Our target was the delta subunit of bacterial DNA polymerase III, part of the machinery that loads the sliding clamp onto DNA. The site was a largely helical surface flanked by loops.

The target sequence: MAATKTDSASGITYPQLRQAIAARRLMPIYLLHGEEGYYIDELVKMFESLLPEEERDFNLYTLYGPETGVDTIMDVCQRLPMMAERQVVIVKEAQVIRSDSLNKLHHYALRPNQSTVLVIACRGDKAKGKELLAAIKQNGVIFESKKVSERNILPVISDLIKEKHMTVDPKSLSMLRDYIGTDLARLYNEIDKLSFILGPGAMITPEAIERNIGISKDYNNFEFLDAIINRNAAKSMAIVQYFTANPKNNPVILTVTMLFNFFANLLIYHYTRDKSTAGYMDALGFKNQWQLRNYETASRNYSVRQTIEIISALRECDCRGKGIGSRQNPYDLLKDLTFRILTSSGIIRM

The starting minibinder: MIDFDDLDDLDPLDLLKFMFRQAYEIYKDDYPPDEEGRRNAVRRAVHYARSFLRFNGISENDPEILEEFEELMSDEIGMDEDEAEEIMDEFFR

Predicted complex (target, then binder):
Amino acid sequence: MAATKTDSASGITYPQLRQAIAARRLMPIYLLHGEEGYYIDELVKMFESLLPEEERDFNLYTLYGPETGVDTIMDVCQRLPMMAERQVVIVKEAQVIRSDSLNKLHHYALRPNQSTVLVIACRGDKAKGKELLAAIKQNGVIFESKKVSERNILPVISDLIKEKHMTVDPKSLSMLRDYIGTDLARLYNEIDKLSFILGPGAMITPEAIERNIGISKDYNNFEFLDAIINRNAAKSMAIVQYFTANPKNNPVILTVTMLFNFFANLLIYHYTRDKSTAGYMDALGFKNQWQLRNYETASRNYSVRQTIEIISALRECDCRGKGIGSRQNPYDLLKDLTFRILTSSGIIRM
Amino acid sequence: MIDFDDLDDLDPLDLLKFMFRQAYEIYKDDYPPDEEGRRNAVRRAVHYARSFLRFNGISENDPEILEEFEELMSDEIGMDEDEAEEIMDEFFR
Repeated sequence: MAATKTDSASGITYPQLRQAIAARRLMPIYLLHGEEGYYIDELVKMFESLLPEEERDFNLYTLYGPETGVDTIMDVCQRLPMMAERQVVIVKEAQVIRSDSLNKLHHYALRPNQSTVLVIACRGDKAKGKELLAAIKQNGVIFESKKVSERNILPVISDLIKEKHMTVDPKSLSMLRDYIGTDLARLYNEIDKLSFILGPGAMITPEAIERNIGISKDYNNFEFLDAIINRNAAKSMAIVQYFTANPKNNPVILTVTMLFNFFANLLIYHYTRDKSTAGYMDALGFKNQWQLRNYETASRNYSVRQTIEIISALRECDCRGKGIGSRQNPYDLLKDLTFRILTSSGIIRM
Repeated sequence: MIDFDDLDDLDPLDLLKFMFRQAYEIYKDDYPPDEEGRRNAVRRAVHYARSFLRFNGISENDPEILEEFEELMSDEIGMDEDEAEEIMDEFFR
């Protein structure tokens, strides 16, 4: 019912297809294709589990695209199940079969064996072949597994939480996106854990996420640097407070040195004349392009003058922390430094 | 509040000296308090300071630039001339 309506408007969704398979409302042919491999893999697992374990040896066929051809697929699909109602034929990695060869399956798809469930899994680009697609649209199901963008991940998270019969506040929803991102496998696993721990009807709160999802209680220098790069005042100060409470594992000298290295490189980044990726990597001595992401972000948040101001503040904090001119608690000095970084204006020389 | 980015207004030599001084003071305590530790801190300072030259089109072989590095090492840090020359050879030779 829902699958038919979705096919006519925008295509069947992942939850709708899962529901139909679970209810054993099966079609003889499924094409699972697209860029998001997680959904394809989970659907394939469902089809592998359709048969009772004792029937699988004779009625479950797993074929691999690199090792099979269309003639073999059609031959297997025409067989009758052995002492079972259905056989299941799964073609994994079908994207490696040439599209003109794969399209020949339309001869089978126009009159499929009703005692066979054929599943064609194509990872990456969408499958091609006008005749095959038309035949499967008529006699089966086409599912497009689309990558979930950062823009669209919040509805996905919300729907999964609803499916688990839980609710979530907006802050918690944003925390799940920020911590887990678009890693669908981890997202599903972590929400399953919350469902088990909290039980039906529960609301997911920030406290529940912090307690039960692997958000580290142990902050480190890299998390502190990230908070500084993004000018996240609340997180930066929370991390300084954590370091103050855990001084043995978080020496201030190491934190100051790490910050100096970053802001010194940021100043070099600002002064690099060749603004291409190659120019920046050469200037900073970086071997991997991903190392530049933090500097790109930081350069938008901290100007040249602010960077110079911060480097001077780092030097002053380091000097005072070593007892030169001050006997103050090193973590009070780090707190003051952090405040000065976050409130840097670039105008202090006026 | 106006955040002015005036890269062309800042003298690369002044920035070289600024970076050398800040890096040396930060790193000198990261190494053992002996002569080799001091030399390692100077190596870090040279590393950061020379980066401005390469990307501002200033020759690393410019005698004025080499003289500034030697002056920083000898006059401000107190390295003898043989030590300063050895470090200069590591980076500029």

The binder had 93 residues, so any higher residue number belongs to the target. All structures and binding effects here are computed estimates that experiments would have to confirm. A script chose the changes, making each variant from the best design so far, which I'll call the baseline.

We began with Glu25→Lys + Tyr27→Ala in the binder's first helix, plus Phe52→Leu in its second. The starting design had no reliable placement on the target, so the old residues had no known partners. With these changes, the binder was predicted to bind less avidly. It too lacked a reliable placement, leaving no contacts to explain why.

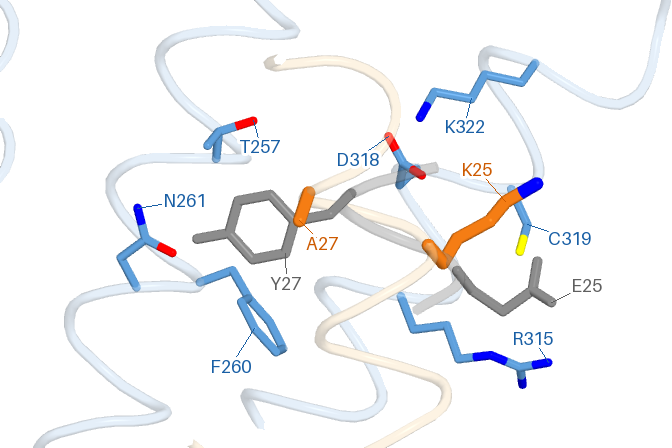
Glu25→Lys + Tyr27→Ala near target Thr257, Phe260 and Arg315, with old side chains gray, new ones orange and target residues blue. Dashes in these pictures mark polar contacts in a single prediction; the text follows the consensus of the predictions, so the two can differ.

Phe18→Tyr + Gln22→Glu + Glu25→Lys altered only the first helix of the starting design, again at residues without defined contacts. For this variant, the computed affinity declined. No convincing complex emerged, and the cause remained unknown.

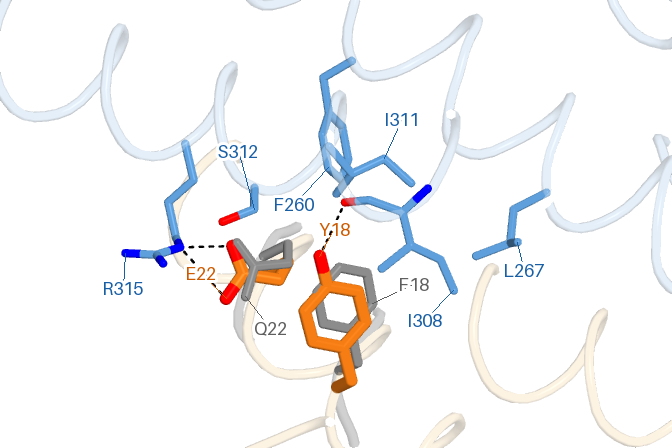
Gln22→Glu + Phe18→Tyr beside target Phe260, Ile308, Ile311 and Arg315.

Asp8→Glu + Arg44→Lys + Phe52→Trp replaced a loop residue and two second-helix residues, none with established partners, by chemical relatives. This variant was modelled as a weaker binder than the baseline. Its position was also uncertain, so we still had the starting design.

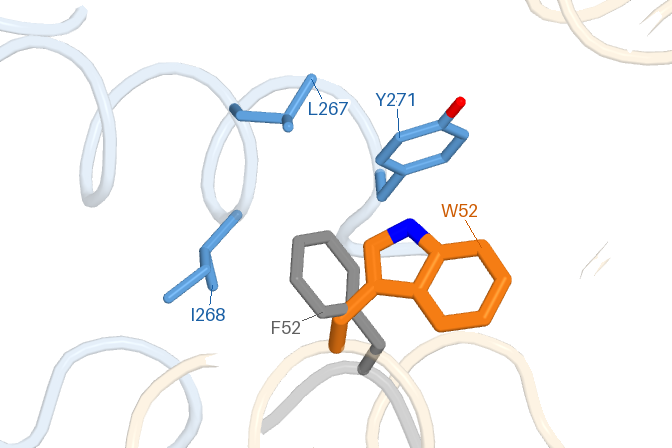
Phe52→Trp with target Leu267, Ile268 and Tyr271.

Next came Phe18→Trp + Gln22→Ser + Phe55→Glu, spanning both helices, with no earlier contacts to guide us. With these changes, the binder was expected to bind more avidly, and it became the baseline.

Now we had a credible interface. Trp18 lay against target Ile308, Ile311 and Ser312, and Ser22 against Phe260. Glu55 met Thr272 and Ala283 and formed hydrogen bonds with Arg273. Plausibly, the broad indole ring suited the isoleucines while glutamate suited a polar loop, though no single change could take the credit.

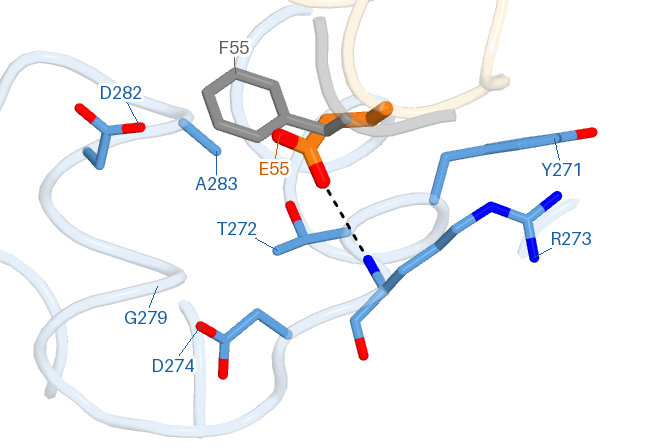
Phe55→Glu among target Thr272, Arg273 and Ala283.

Consider Ile26→Tyr + Arg54→Leu + Glu55→Asp. Ile26 had touched target Thr257, Phe260 and Asp318, Arg54 had formed a salt bridge with Asp282, and Glu55 had hydrogen-bonded to Arg273. The predicted affinity fell, and the baseline stayed. The variant no longer settled into a definite position. Tyrosine may have crowded the interface, leucine could not keep the salt bridge, and aspartate may have been too short to reach its partner.

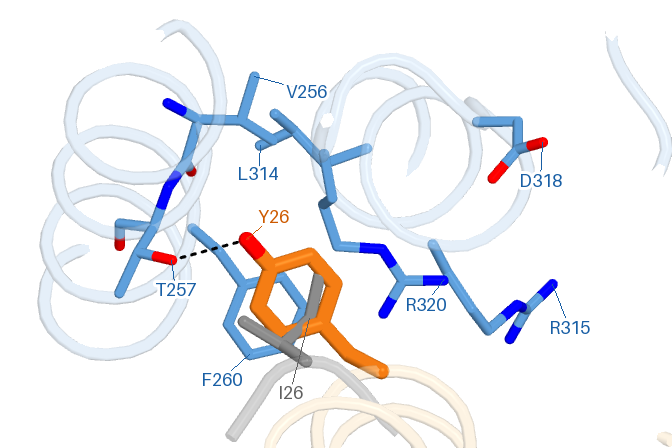
Ile26→Tyr near target Thr257, Phe260 and Asp318.

Ile26→Val + Arg44→Ala shortened that same isoleucine beside target Phe260, along with an arginine that had no consistent partner. This variant was computed to be a stronger binder, and both changes were carried forward. Val26 kept Phe260, while binder Asp30 gained target Ile253 and Thr257. Some contacts went, including Trp18's with Ser312. Smaller side chains perhaps let the helix seat differently, but the two changes were never separated.

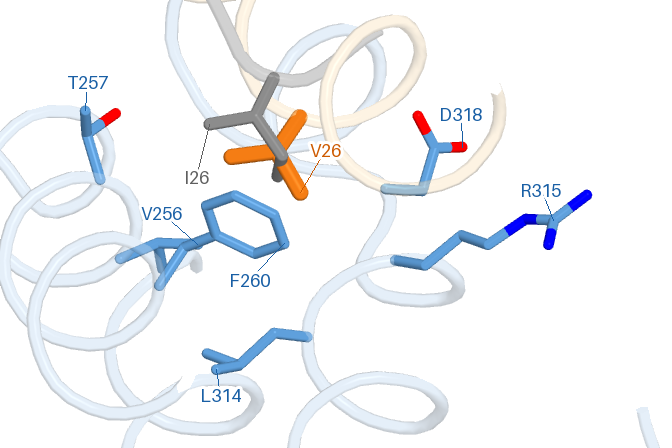
Ile26→Val with target Thr257, Phe260 and Leu314.

In Ala23→Met + Glu25→Leu, the old alanine had rested on target Phe260 and the glutamate on Arg315. With this pair, the binder was predicted to bind far less avidly, and it was set aside. No dependable arrangement remained. Methionine may not have fitted where a methyl group had sufficed, and leucine removed a negative charge beside the arginine.

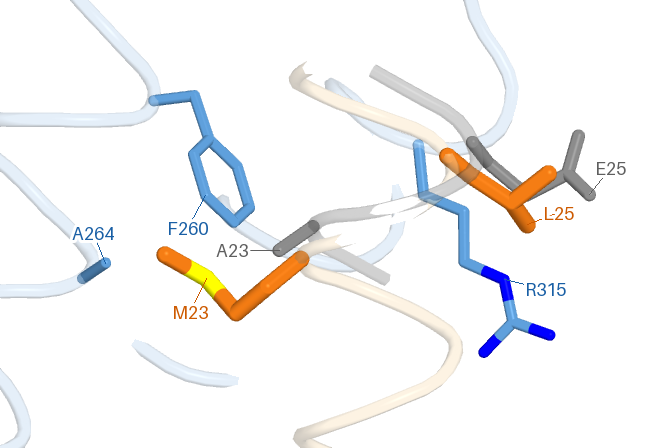
Ala23→Met + Glu25→Leu laid onto the earlier design's pose, near target Phe260, Ala264 and Arg315.

Then came Met1→Tyr + Tyr27→Thr + Phe52→Val. Met1 had no regular partner, but Tyr27 had touched target Thr257 and Phe260, and Phe52 had covered Leu267, Ile268 and Tyr271. The modelled affinity dropped sharply, leaving the baseline in place. The variant could not be placed with confidence, possibly because short, branched side chains could not cover the surfaces the rings had.

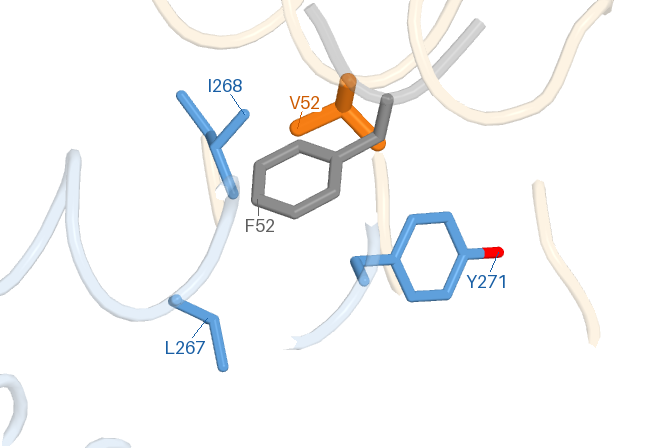
Phe52→Val laid onto the earlier design's pose, beside target Leu267, Ile268 and Tyr271.

Ser22→Ile + Glu55→Leu replaced the serine against target Phe260 and the glutamate that touched Tyr271 and Thr272 and hydrogen-bonded to Arg273's backbone. The prediction was a much weaker binder, so neither change was kept. Yet Ile22 added Ile311 and Arg315, and Leu55 added Ile268. The lost hydrogen bond, or extra bulk at position 22, may have outweighed that added hydrophobic contact.

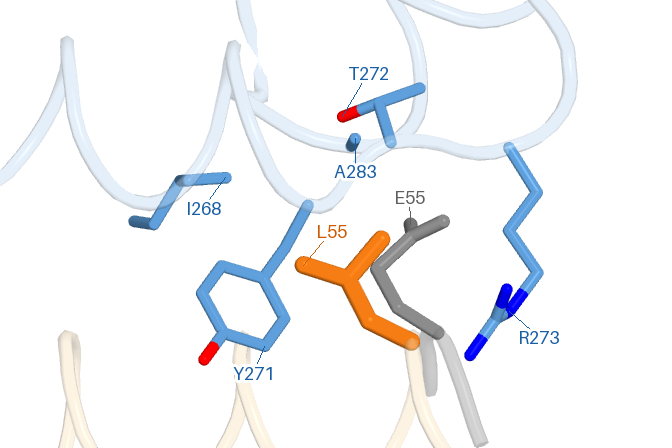
Glu55→Leu among target Ile268, Tyr271, Thr272 and Arg273.

Ser22→Glu + Asp29→Gln changed the serine on target Phe260 again, together with an aspartate that lay against Arg320 and near the negatively charged Asp318. With these changes, the binder was expected to bind far less avidly, and the baseline stood. Glu22 formed a salt bridge with Arg315, and Gln29 hydrogen-bonded to the backbone of Cys317 and Cys319. However, binder Ser51 and Phe52 both lost Ile268, and Asp30 lost Ile253, suggesting that local gains had disturbed the wider fit.

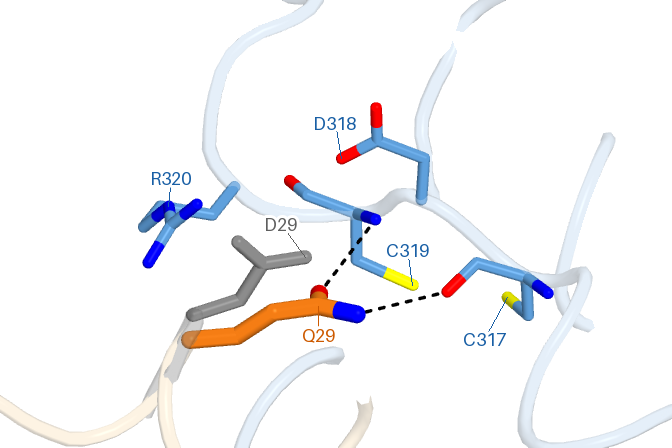
Asp29→Gln with target Cys317, Asp318, Cys319 and Arg320.

Asp29→Gln was then tried alone, replacing the same aspartate near target Asp318 and Arg320. For this variant, the predicted affinity improved, giving a new baseline. Gln29 again bonded to the backbone of Cys317 and Cys319, and it touched Ile253, Asp318 and Arg320. The neutral amide probably relieved charge repulsion while supplying hydrogen-bond donors. The comparison also pointed to Glu22 as the liability in the previous pair, despite its salt bridge.

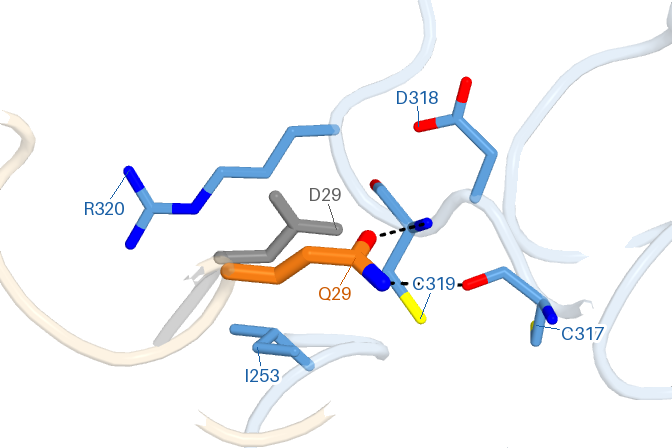
Asp29→Gln beside target Ile253 and the Cys317 to Arg320 loop.

In Leu15→Met + Glu55→Asn + Asn56→His, the leucine had leaned on target Tyr271, the glutamate had engaged Tyr271 through Arg273, and the old asparagine had grazed Arg273. This variant was modelled as about an equally effective binder, and the baseline was retained. Met15 and His56 made only glancing contacts, while Asn55 hydrogen-bonded to Arg273 through its own backbone. Keeping a polar link to that loop may have been enough.

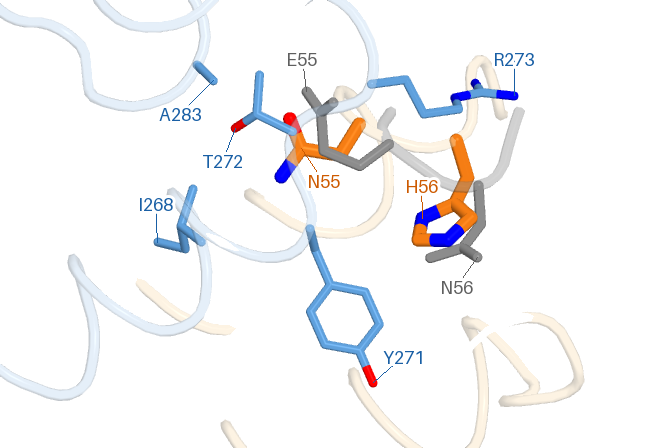
Glu55→Asn + Asn56→His near target Tyr271, Thr272 and Arg273.

Arg21→Thr + Val26→Leu replaced an arginine that brushed target Arg315 and the valine on Phe260. With these changes, the binder was computed to bind far less avidly, and we kept neither. It had no trustworthy placement. As with tyrosine earlier, position 26 may have lacked room, although the loss of Arg21 could also have mattered.

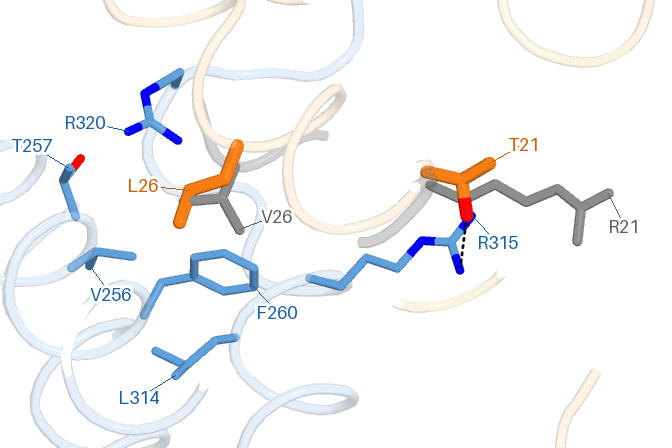
Val26→Leu + Arg21→Thr with target Phe260, Leu314 and Arg315.

His47→Tyr + Asn56→Ala took us to the second helix, where the histidine had no lasting target contact and the asparagine only skimmed Arg273. The predicted affinity rose, and this became the baseline. Tyr47 reached target Asp169 and Pro170, Ala56 had no regular partner, and binder Glu55 regained Ala283. Aromatic rings often pack well against proline, which offered a possible explanation, though alanine's preference for helices might also have helped.

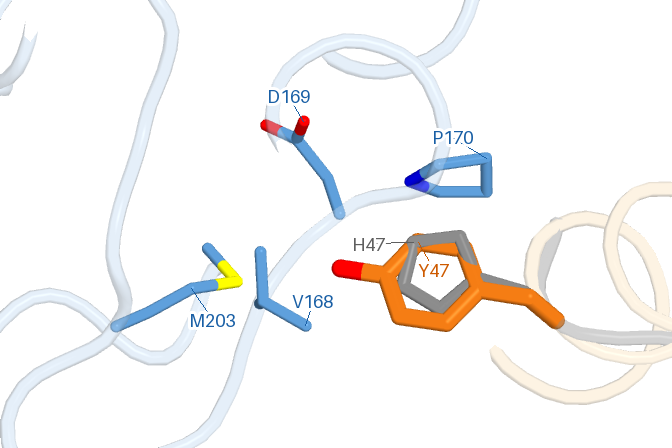
His47→Tyr near target Asp169 and Pro170, with the old binder laid onto the new pose.

Now take Phe4→Ile + Gln29→Val + Asn40→Gln. Phe4 had nestled against target Ile308 and Ile348, with its backbone bonded to Arg305. Gln29 had held the backbone of Cys317 and Cys319, and Asn40 had touched Leu154. This variant was predicted to be a far weaker binder and was dropped. Ile4 made only faint contacts, Gln40 lost Leu154, and Val29 kept Ile253 and made a backbone hydrogen bond to Arg320 but lacked the amide for the cysteine bonds. Any of these losses could have contributed.

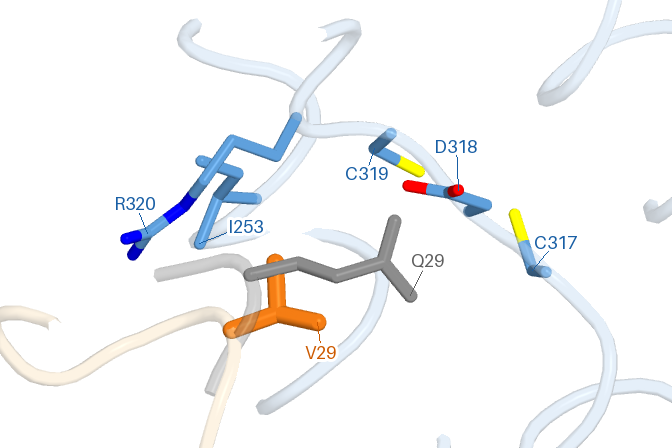
Gln29→Val beside target Ile253, Cys317, Cys319 and Arg320.

The best design overall therefore carried Phe18→Trp + Gln22→Ser + Ile26→Val + Asp29→Gln + Arg44→Ala + His47→Tyr + Phe55→Glu + Asn56→Ala. It had a confidently modelled interface and was predicted to bind far better than the start.

Its sequence: MIDFDDLDDLDPLDLLKWMFRSAYEVYKQDYPPDEEGRRNAVRAAVYYARSFLREAGISENDPEILEEFEELMSDEIGMDEDEAEEIMDEFFR

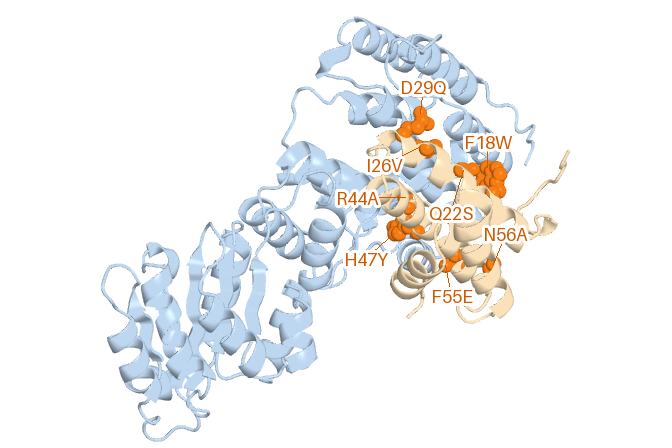
The whole final complex, with the target pale blue, the binder pale orange and side chains that differ from the start as orange spheres.

So what did this target want? The predictions favored aromatic side chains on its hydrophobic patches: binder Phe4 and Trp18 around Ile308, Tyr27 and Tyr48 on Phe260, Tyr47 on Pro170, and Phe52 on Leu267 and Ile268. Close against Phe260, they favored small residues, namely Ser22, Ala23 and Val26. At the target's loops they favored hydrogen bonding, with neutral Gln29 beside Asp318 and glutamate, or perhaps asparagine, at position 55 beside Arg273.

They went against variants that added bulk around Phe260, trimmed the aromatic rings, or made positions 29 and 55 hydrophobic, even when new contacts appeared. Only Asp29→Gln was tried alone, so most of these preferences remained inferences from changes made together.